Side-chain edits in a nanobody against aspartate kinase

The target was aspartate kinase from Crocinitomicaceae, possibly a single domain of the enzyme.

Target sequence: MKSLSKLIEEVIDDTPFVRESLSEGLINTSALARKIKPELEGITKKTIKESTIVMAISRLPLSKQDSIKNKIKNIVGGIGDFVVRSNLTKYTYKNYQGISANQAVFLKKIESVNDSFYTVSRGINETTLIVNAQLSGVLEENMDKNELLSMNKNLSAITLKLPSANVQTEGVYYFILRKLAWKSISLEEVISTTNEFTIVVQSSVVSKAFEVLANLNDMNL

Starting nanobody, numbered sequentially along the chain, as is the target: QVQLVESGGGLVQPGGSLRLSCAASGSIASIDLVGWYRQAPGKQRELVAHISSKGPTLYADSVKGRFTISRDNAKNTVYLQMNSLKPEDTAVYYCNEERVVEGPSGGLYLEEDTSWGQGTQVTVSS

All structures here were computed, and the effect of each edit was inferred from the modelled complex rather than measured.

The first trial changed L to T at position 58, in the binder's CDR2, and was predicted to weaken binding greatly. The leucine had rested against target residues F82, V84 and F210, a hydrophobic patch where a strand meets a helix. Threonine is shorter and carries a hydroxyl group, so it probably could neither fill that space nor suit its nonpolar character. The variant could not be placed reliably on the target, which left its own contacts unknown. The starting design remained the parent sequence.

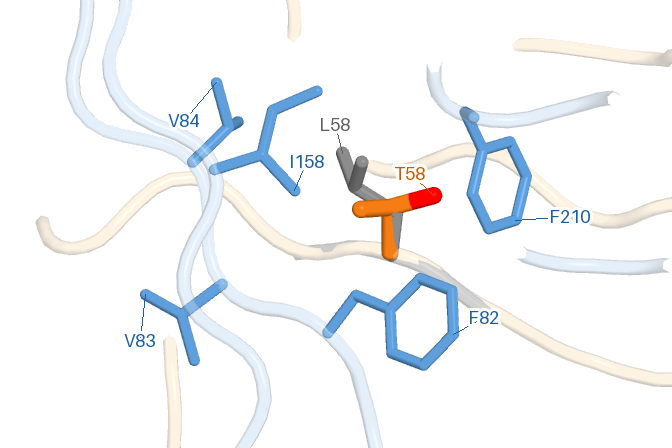
L to T at position 58, overlaid on the parent's pose near target F82, V84, I158 and F210, with the old side chain in gray, the new one in orange and target residues in blue. These views use one predicted model apiece and draw its polar contacts as dashes; the text counts only contacts that most of the models share.

The second trial changed Y to L at position 59, also in CDR2, and predicted binding was improved. The tyrosine had touched target D81 while its backbone formed hydrogen bonds with the backbone of target F82 and V84. Leucine gave up the D81 contact but kept the strand pairing, which does not call for any particular side chain. Elsewhere, binder K64 lost its salt bridge to target D81, and binder E98 exchanged a hydrogen bond to target S207 for simple contact. These changes do not explain the gain, though they suggest that the aromatic ring was dispensable. The variant became the parent sequence.

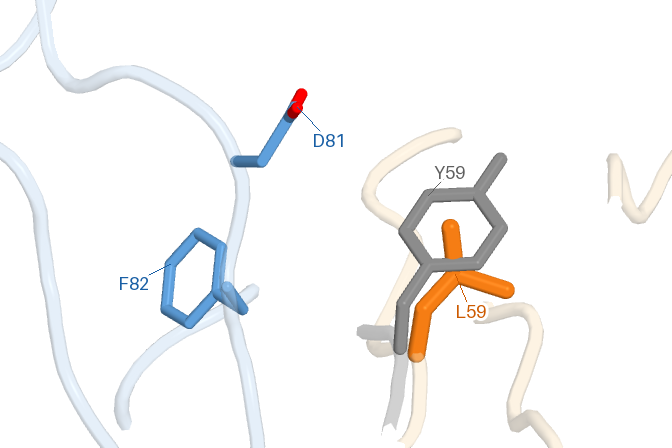
Y to L at position 59, shown with target D81 and F82.

In the third trial, G to E at position 106 in CDR3 reduced predicted binding. The glycine had only grazed target W182 and K183, and the glutamate made a similarly faint contact with target S184. Although an acid might seem a good partner for K183, no salt bridge appeared. Glycine can adopt backbone angles that other residues find costly, so the loss may have come from the shape of the loop. The edit was dropped.

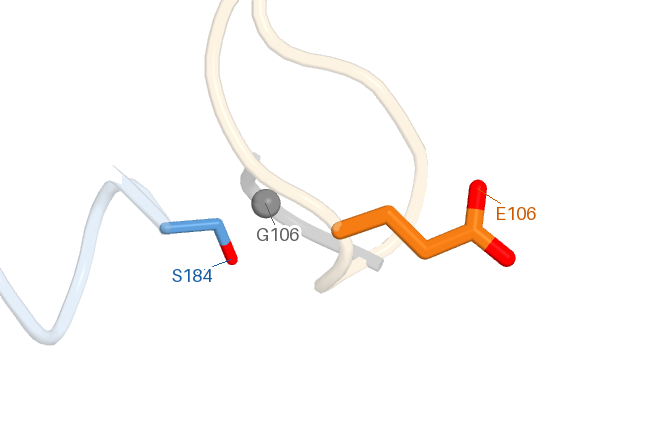
G to E at position 106 near target S184, with the parent overlaid on the variant's pose.

The fourth trial changed L to W at position 58, and predicted binding fell sharply. In the parent sequence this leucine lay among target F82, V84, I158 and F210. Tryptophan is hydrophobic too, but its rigid double ring is much larger, and the prediction settled on no dependable arrangement of the complex. Taken with the threonine result, this suggested a pocket that selects for size and shape as well as nonpolar character. Leucine was retained.

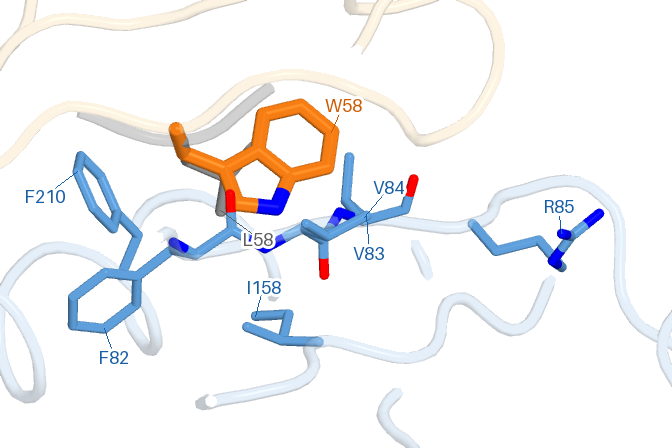
L to W at position 58, overlaid on the parent's pose among target F82, V84, I158 and F210.

The fifth trial combined L to I at position 33 in CDR1 with V to I at position 100 in CDR3, and the pair was predicted to strengthen binding. Binder residue 33 lay against target S207 and F210 both before and after, and binder residue 100 stayed against target E211. The first edit moved a branch point in the side chain, while the second added a carbon. With the partners unchanged, a closer fit along the target helix is a plausible reason, but the gain could not be assigned to either edit alone. Both entered the parent sequence.

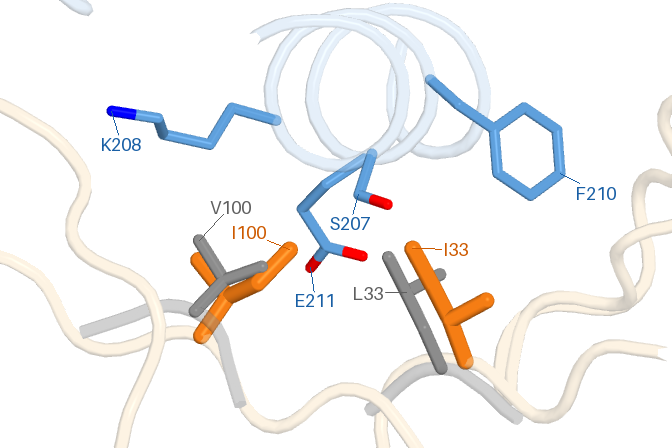
L to I at position 33 and V to I at position 100, shown with target S207, K208, F210 and E211.

For the sixth trial, E to P at position 98 in CDR3, predicted binding was reduced. Proline touched target S207 as the glutamate had, and binder H50 gained a hydrogen bond to that serine. However, binder I33 lost contact with target S207, binder I100 lost contact with target E211, and the salt bridge between binder E102 and target K183 disappeared. Proline restricts the backbone and lacks an amide hydrogen, so near the base of CDR3 it may have displaced the rest of the loop. A local contact was preserved while more distant ones suffered, and the edit was not kept.

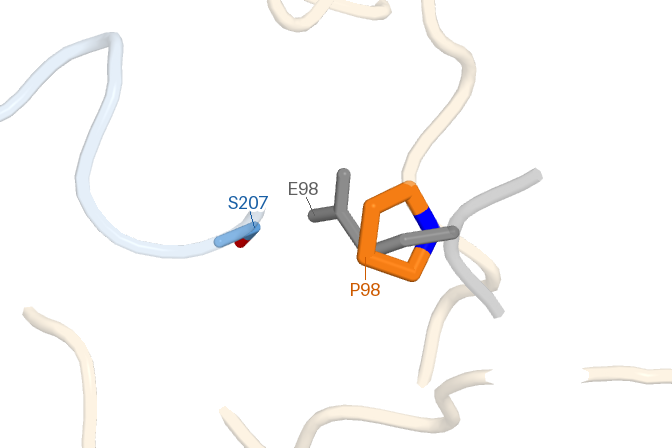
E to P at position 98, shown with target S207.

The seventh trial paired I to Y at position 51 in CDR2 with L to Q at position 110 in CDR3, and a large drop in binding was predicted. Binder I51 had only brushed target F210, whereas binder L110 had leaned on target K208. The variant's placement was too uncertain to show new contacts. Tyrosine might have crowded CDR2, and glutamine might have been a poorer partner for the hydrocarbon stem of the lysine, but the trial could not separate these possibilities. Neither edit was carried forward.

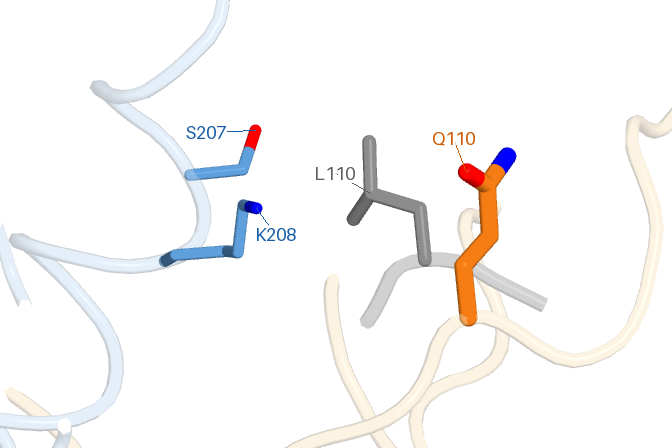
L to Q at position 110, overlaid on the parent's pose beside target S207 and K208.

The eighth trial changed G to L at position 106 and was predicted to weaken binding. Where glycine had lightly touched target W182 and K183, leucine kept only a marginal contact with W182, so its hydrophobic surface found little to cover. An acidic and a nonpolar replacement had now both fared worse. That pattern fits a need for glycine's small size or backbone freedom better than a preference about charge. The parent sequence kept G106.

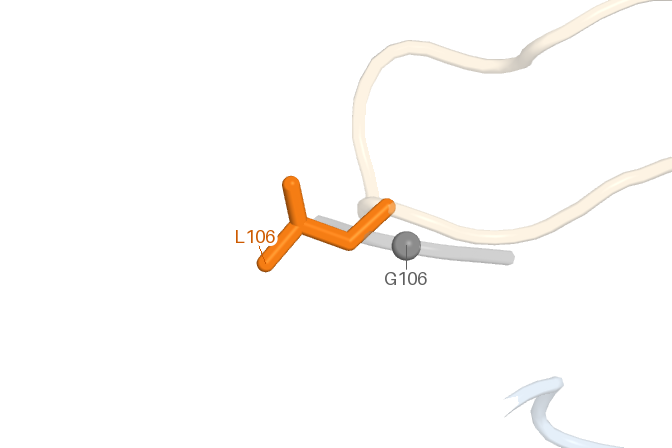
G to L at position 106, with no target residue close enough to be drawn.

In the ninth trial, S to D at position 52 in CDR2 greatly reduced predicted binding. The serine had sat against target F210, and the variant yielded no trustworthy model of the complex. Aspartate is somewhat larger and is charged, so it may have fitted poorly against the aromatic ring, where it would have had to shed water with no partner to compensate. The nearby target E211 could have added repulsion. Serine stayed.

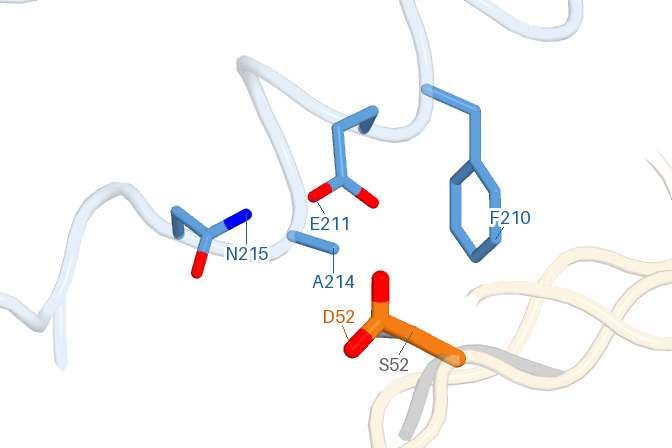
S to D at position 52, overlaid on the parent's pose near target F210, E211, A214 and N215.

The tenth trial changed P to Y at position 56 in CDR2 and L to F at position 108 in CDR3, and predicted binding was much reduced. Binder P56 had contacted target A214. Binder L108 had lain against target K183 and K208, with a hydrogen bond from its backbone to K208. The variant's contacts could not be established. Both edits put an aromatic ring in place of a smaller side chain, and the first also removed a backbone constraint, so either could have been responsible. Both were discarded.

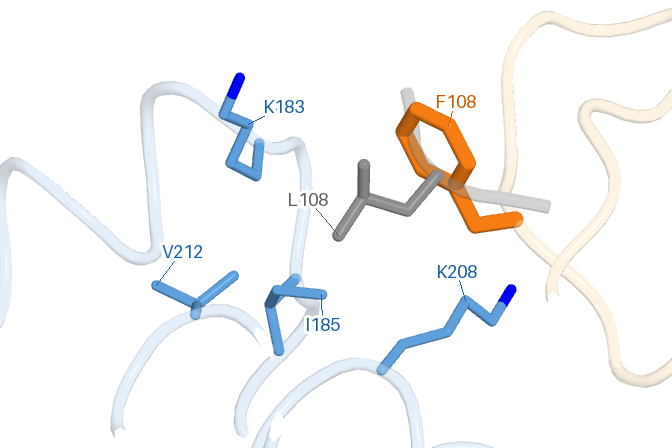
L to F at position 108, overlaid on the parent's pose near target K183, I185, K208 and V212.

The eleventh trial, S to M at position 52, was predicted to weaken binding severely. Methionine often packs well on aromatic rings, yet when it replaced the serine next to target F210, no reliable binding geometry emerged. Since this uncharged residue fared badly as aspartate had, charge alone could not account for both results. Limited room beside F210, or a role for the serine hydroxyl in shaping CDR2, would fit both. The parent sequence was unchanged.

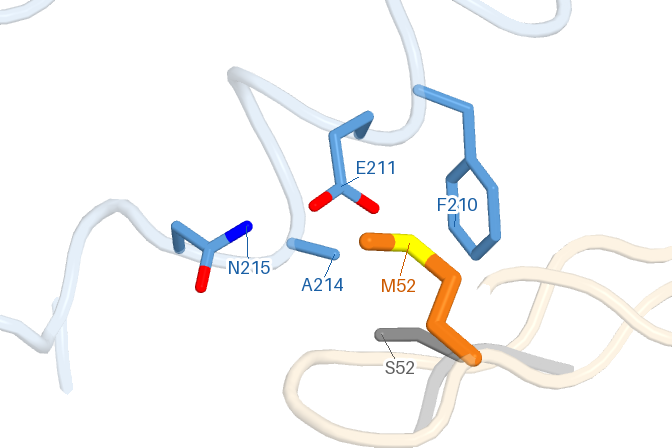
S to M at position 52, overlaid on the parent's pose near target F210, E211, A214 and N215.

The twelfth trial changed I to F at position 51, and predicted binding dropped steeply. The isoleucine had made only glancing contact with target F210, and the variant's position on the target was unresolved, so the contacts offer little explanation. In nanobodies this side chain usually points into the domain and supports CDR2, where a ring could disturb the loop. The result suggested that tyrosine here could have been enough to cause the loss in the seventh trial. Isoleucine was kept.

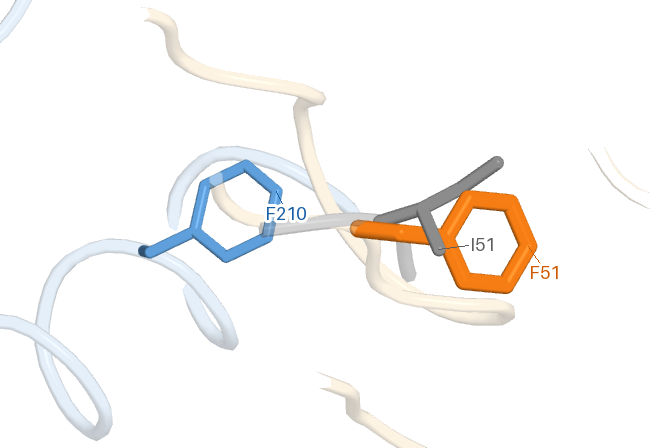
I to F at position 51, overlaid on the parent's pose near target F210.

With the thirteenth trial, D to P at position 32 in CDR1, predicted binding was improved. The aspartate had placed a negative charge close to target E211, which is also negative. Proline made only slight contact with E211, and binder I100 gained a contact with target S207. The likeliest reason for the gain was relief of charge repulsion, although proline may also have steadied CDR1. An edit can therefore help while making almost no contact of its own. This variant became the parent sequence.

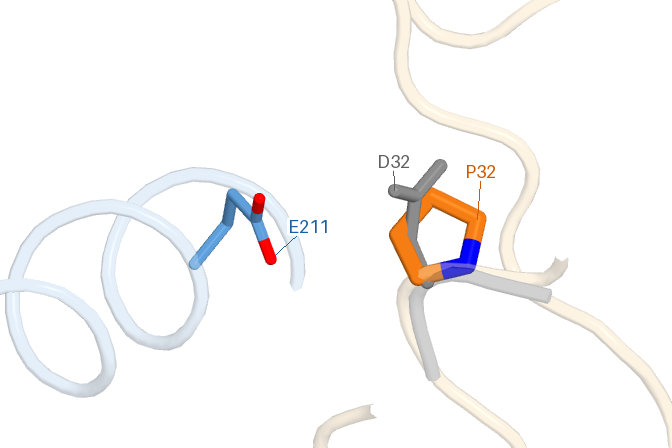
D to P at position 32, shown with target E211.

The fourteenth trial combined T to D at position 57 in CDR2 with L to M at position 110, and was predicted to weaken binding greatly. Binder T57 had formed hydrogen bonds to target D81 through both its side chain and its backbone, and had paired with the backbone of target F82. Binder L110 had rested on target K208. No dependable model showed what replaced these contacts. Aspartate would have exchanged a hydroxyl donor for a like charge beside D81, making it the more obvious suspect, but methionine was not tested alone. Neither edit was kept.

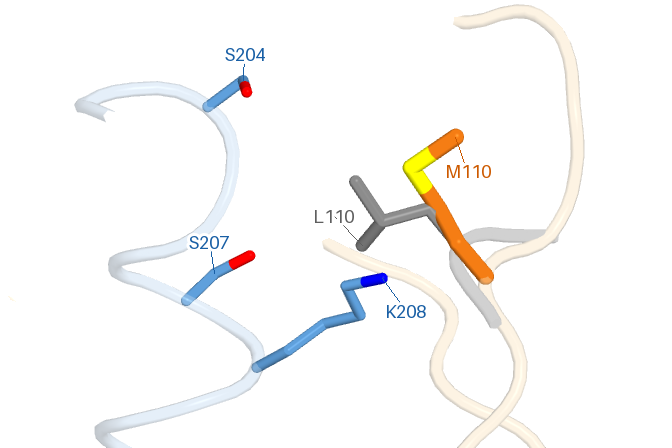
L to M at position 110, overlaid on the parent's pose near target S204, S207 and K208.

In the fifteenth trial, S to G at position 52 together with L to R at position 110 lowered predicted binding by a large margin. Glycine barely reached target F210, against which the serine had packed. Arginine only skimmed target S204 and K208, replacing leucine's firmer contact with K208 and bringing a positive charge near that lysine. Binder P56 shifted from target F210 to target F82, and binder L108 lost contact with target E211. Packing thus loosened at both edited sites, and the loss could not be apportioned between them. The parent sequence stood.

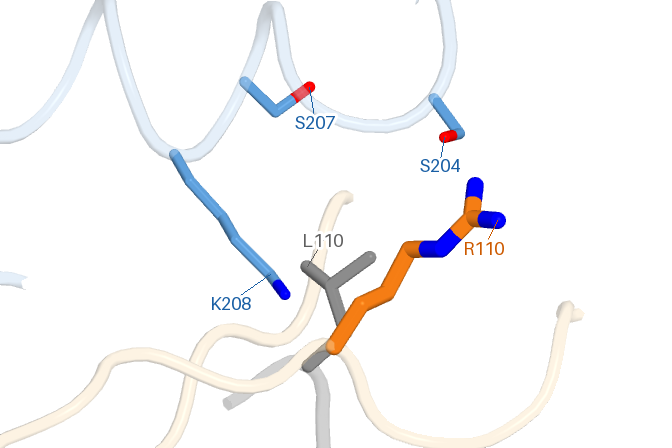
L to R at position 110, shown with target S204, S207 and K208.

The sixteenth trial changed P to I at position 56 and L to Y at position 108, and predicted binding was greatly reduced. Binder P56 had lain against target F210 and A214. Binder L108 had contacted target K183, K208 and E211, with its backbone hydrogen bonded to K208. The variant could not be docked with any certainty. As in the tenth trial, loss of the proline came together with an aromatic residue at 108, so a change in the CDR2 turn could not be distinguished from crowding among the lysines. Both edits were dropped.

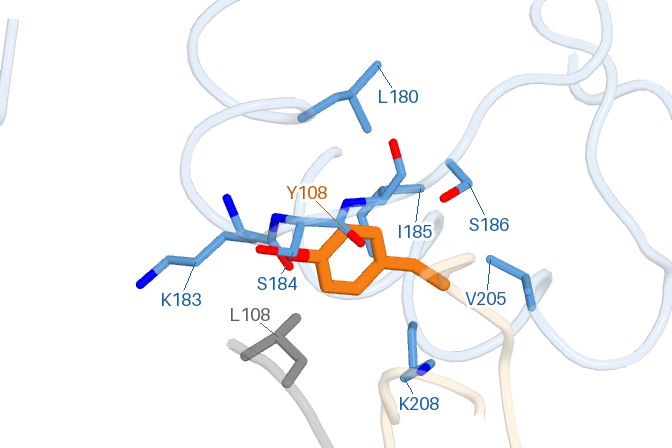
L to Y at position 108, overlaid on the parent's pose near target K183, S184, I185 and K208.

The best design overall was the one from the thirteenth trial. It carried D to P at position 32, L to I at position 33, Y to L at position 59 and V to I at position 100. Its predicted binding was far better than that of the starting design, and its interface was modelled with confidence.

Final sequence: QVQLVESGGGLVQPGGSLRLSCAASGSIASIPIVGWYRQAPGKQRELVAHISSKGPTLLADSVKGRFTISRDNAKNTVYLQMNSLKPEDTAVYYCNEERIVEGPSGGLYLEEDTSWGQGTQVTVSS

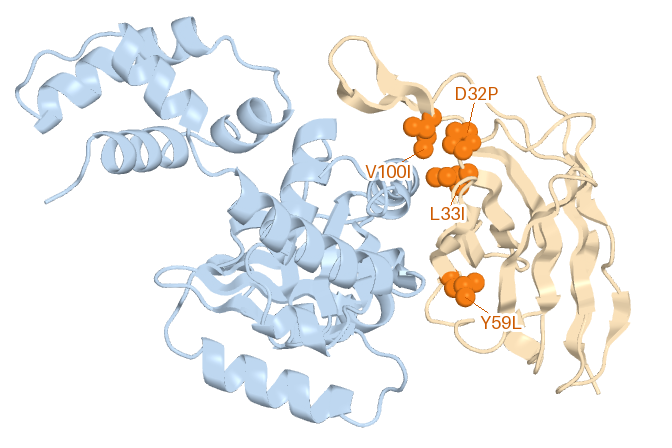
The whole final complex, with the target in pale blue, the binder in pale orange and the side chains that differ from the start as orange spheres.

Against this target, the predictions favor a binder that pairs with the strand around target F82 and V84 and covers the neighbouring helix from S207 to N215. Binder positions 57, 59 and 61 supplied the backbone pairing, with leucine preferred to tyrosine at 59. Leucine at 58 suited the pocket formed by target F82, V84, I158 and F210, where both a smaller polar residue and a bulky ring fared badly. Along the helix, the favored binder side chains were modest in size: serine at 52, the pair of isoleucines at 33 and 100, and an uncharged proline at 32. Binder P56, T57, L108 and L110 are sensible to retain, although they were changed only in paired edits.

Polar contacts completed the modelled interface, with binder T57, K54 and E98 hydrogen bonded to target D81, N215 and S207 respectively, and salt bridges from binder D61 to target R85 and from binder E102 to target K183. The predictions favor keeping isoleucine at binder position 51 and glycine at 106, probably for the shape of their loops. They argue against aromatic rings at 51, larger residues at 52, proline at 98 and negative charge close to target E211, and, less certainly, against like charges beside target D81 and K208.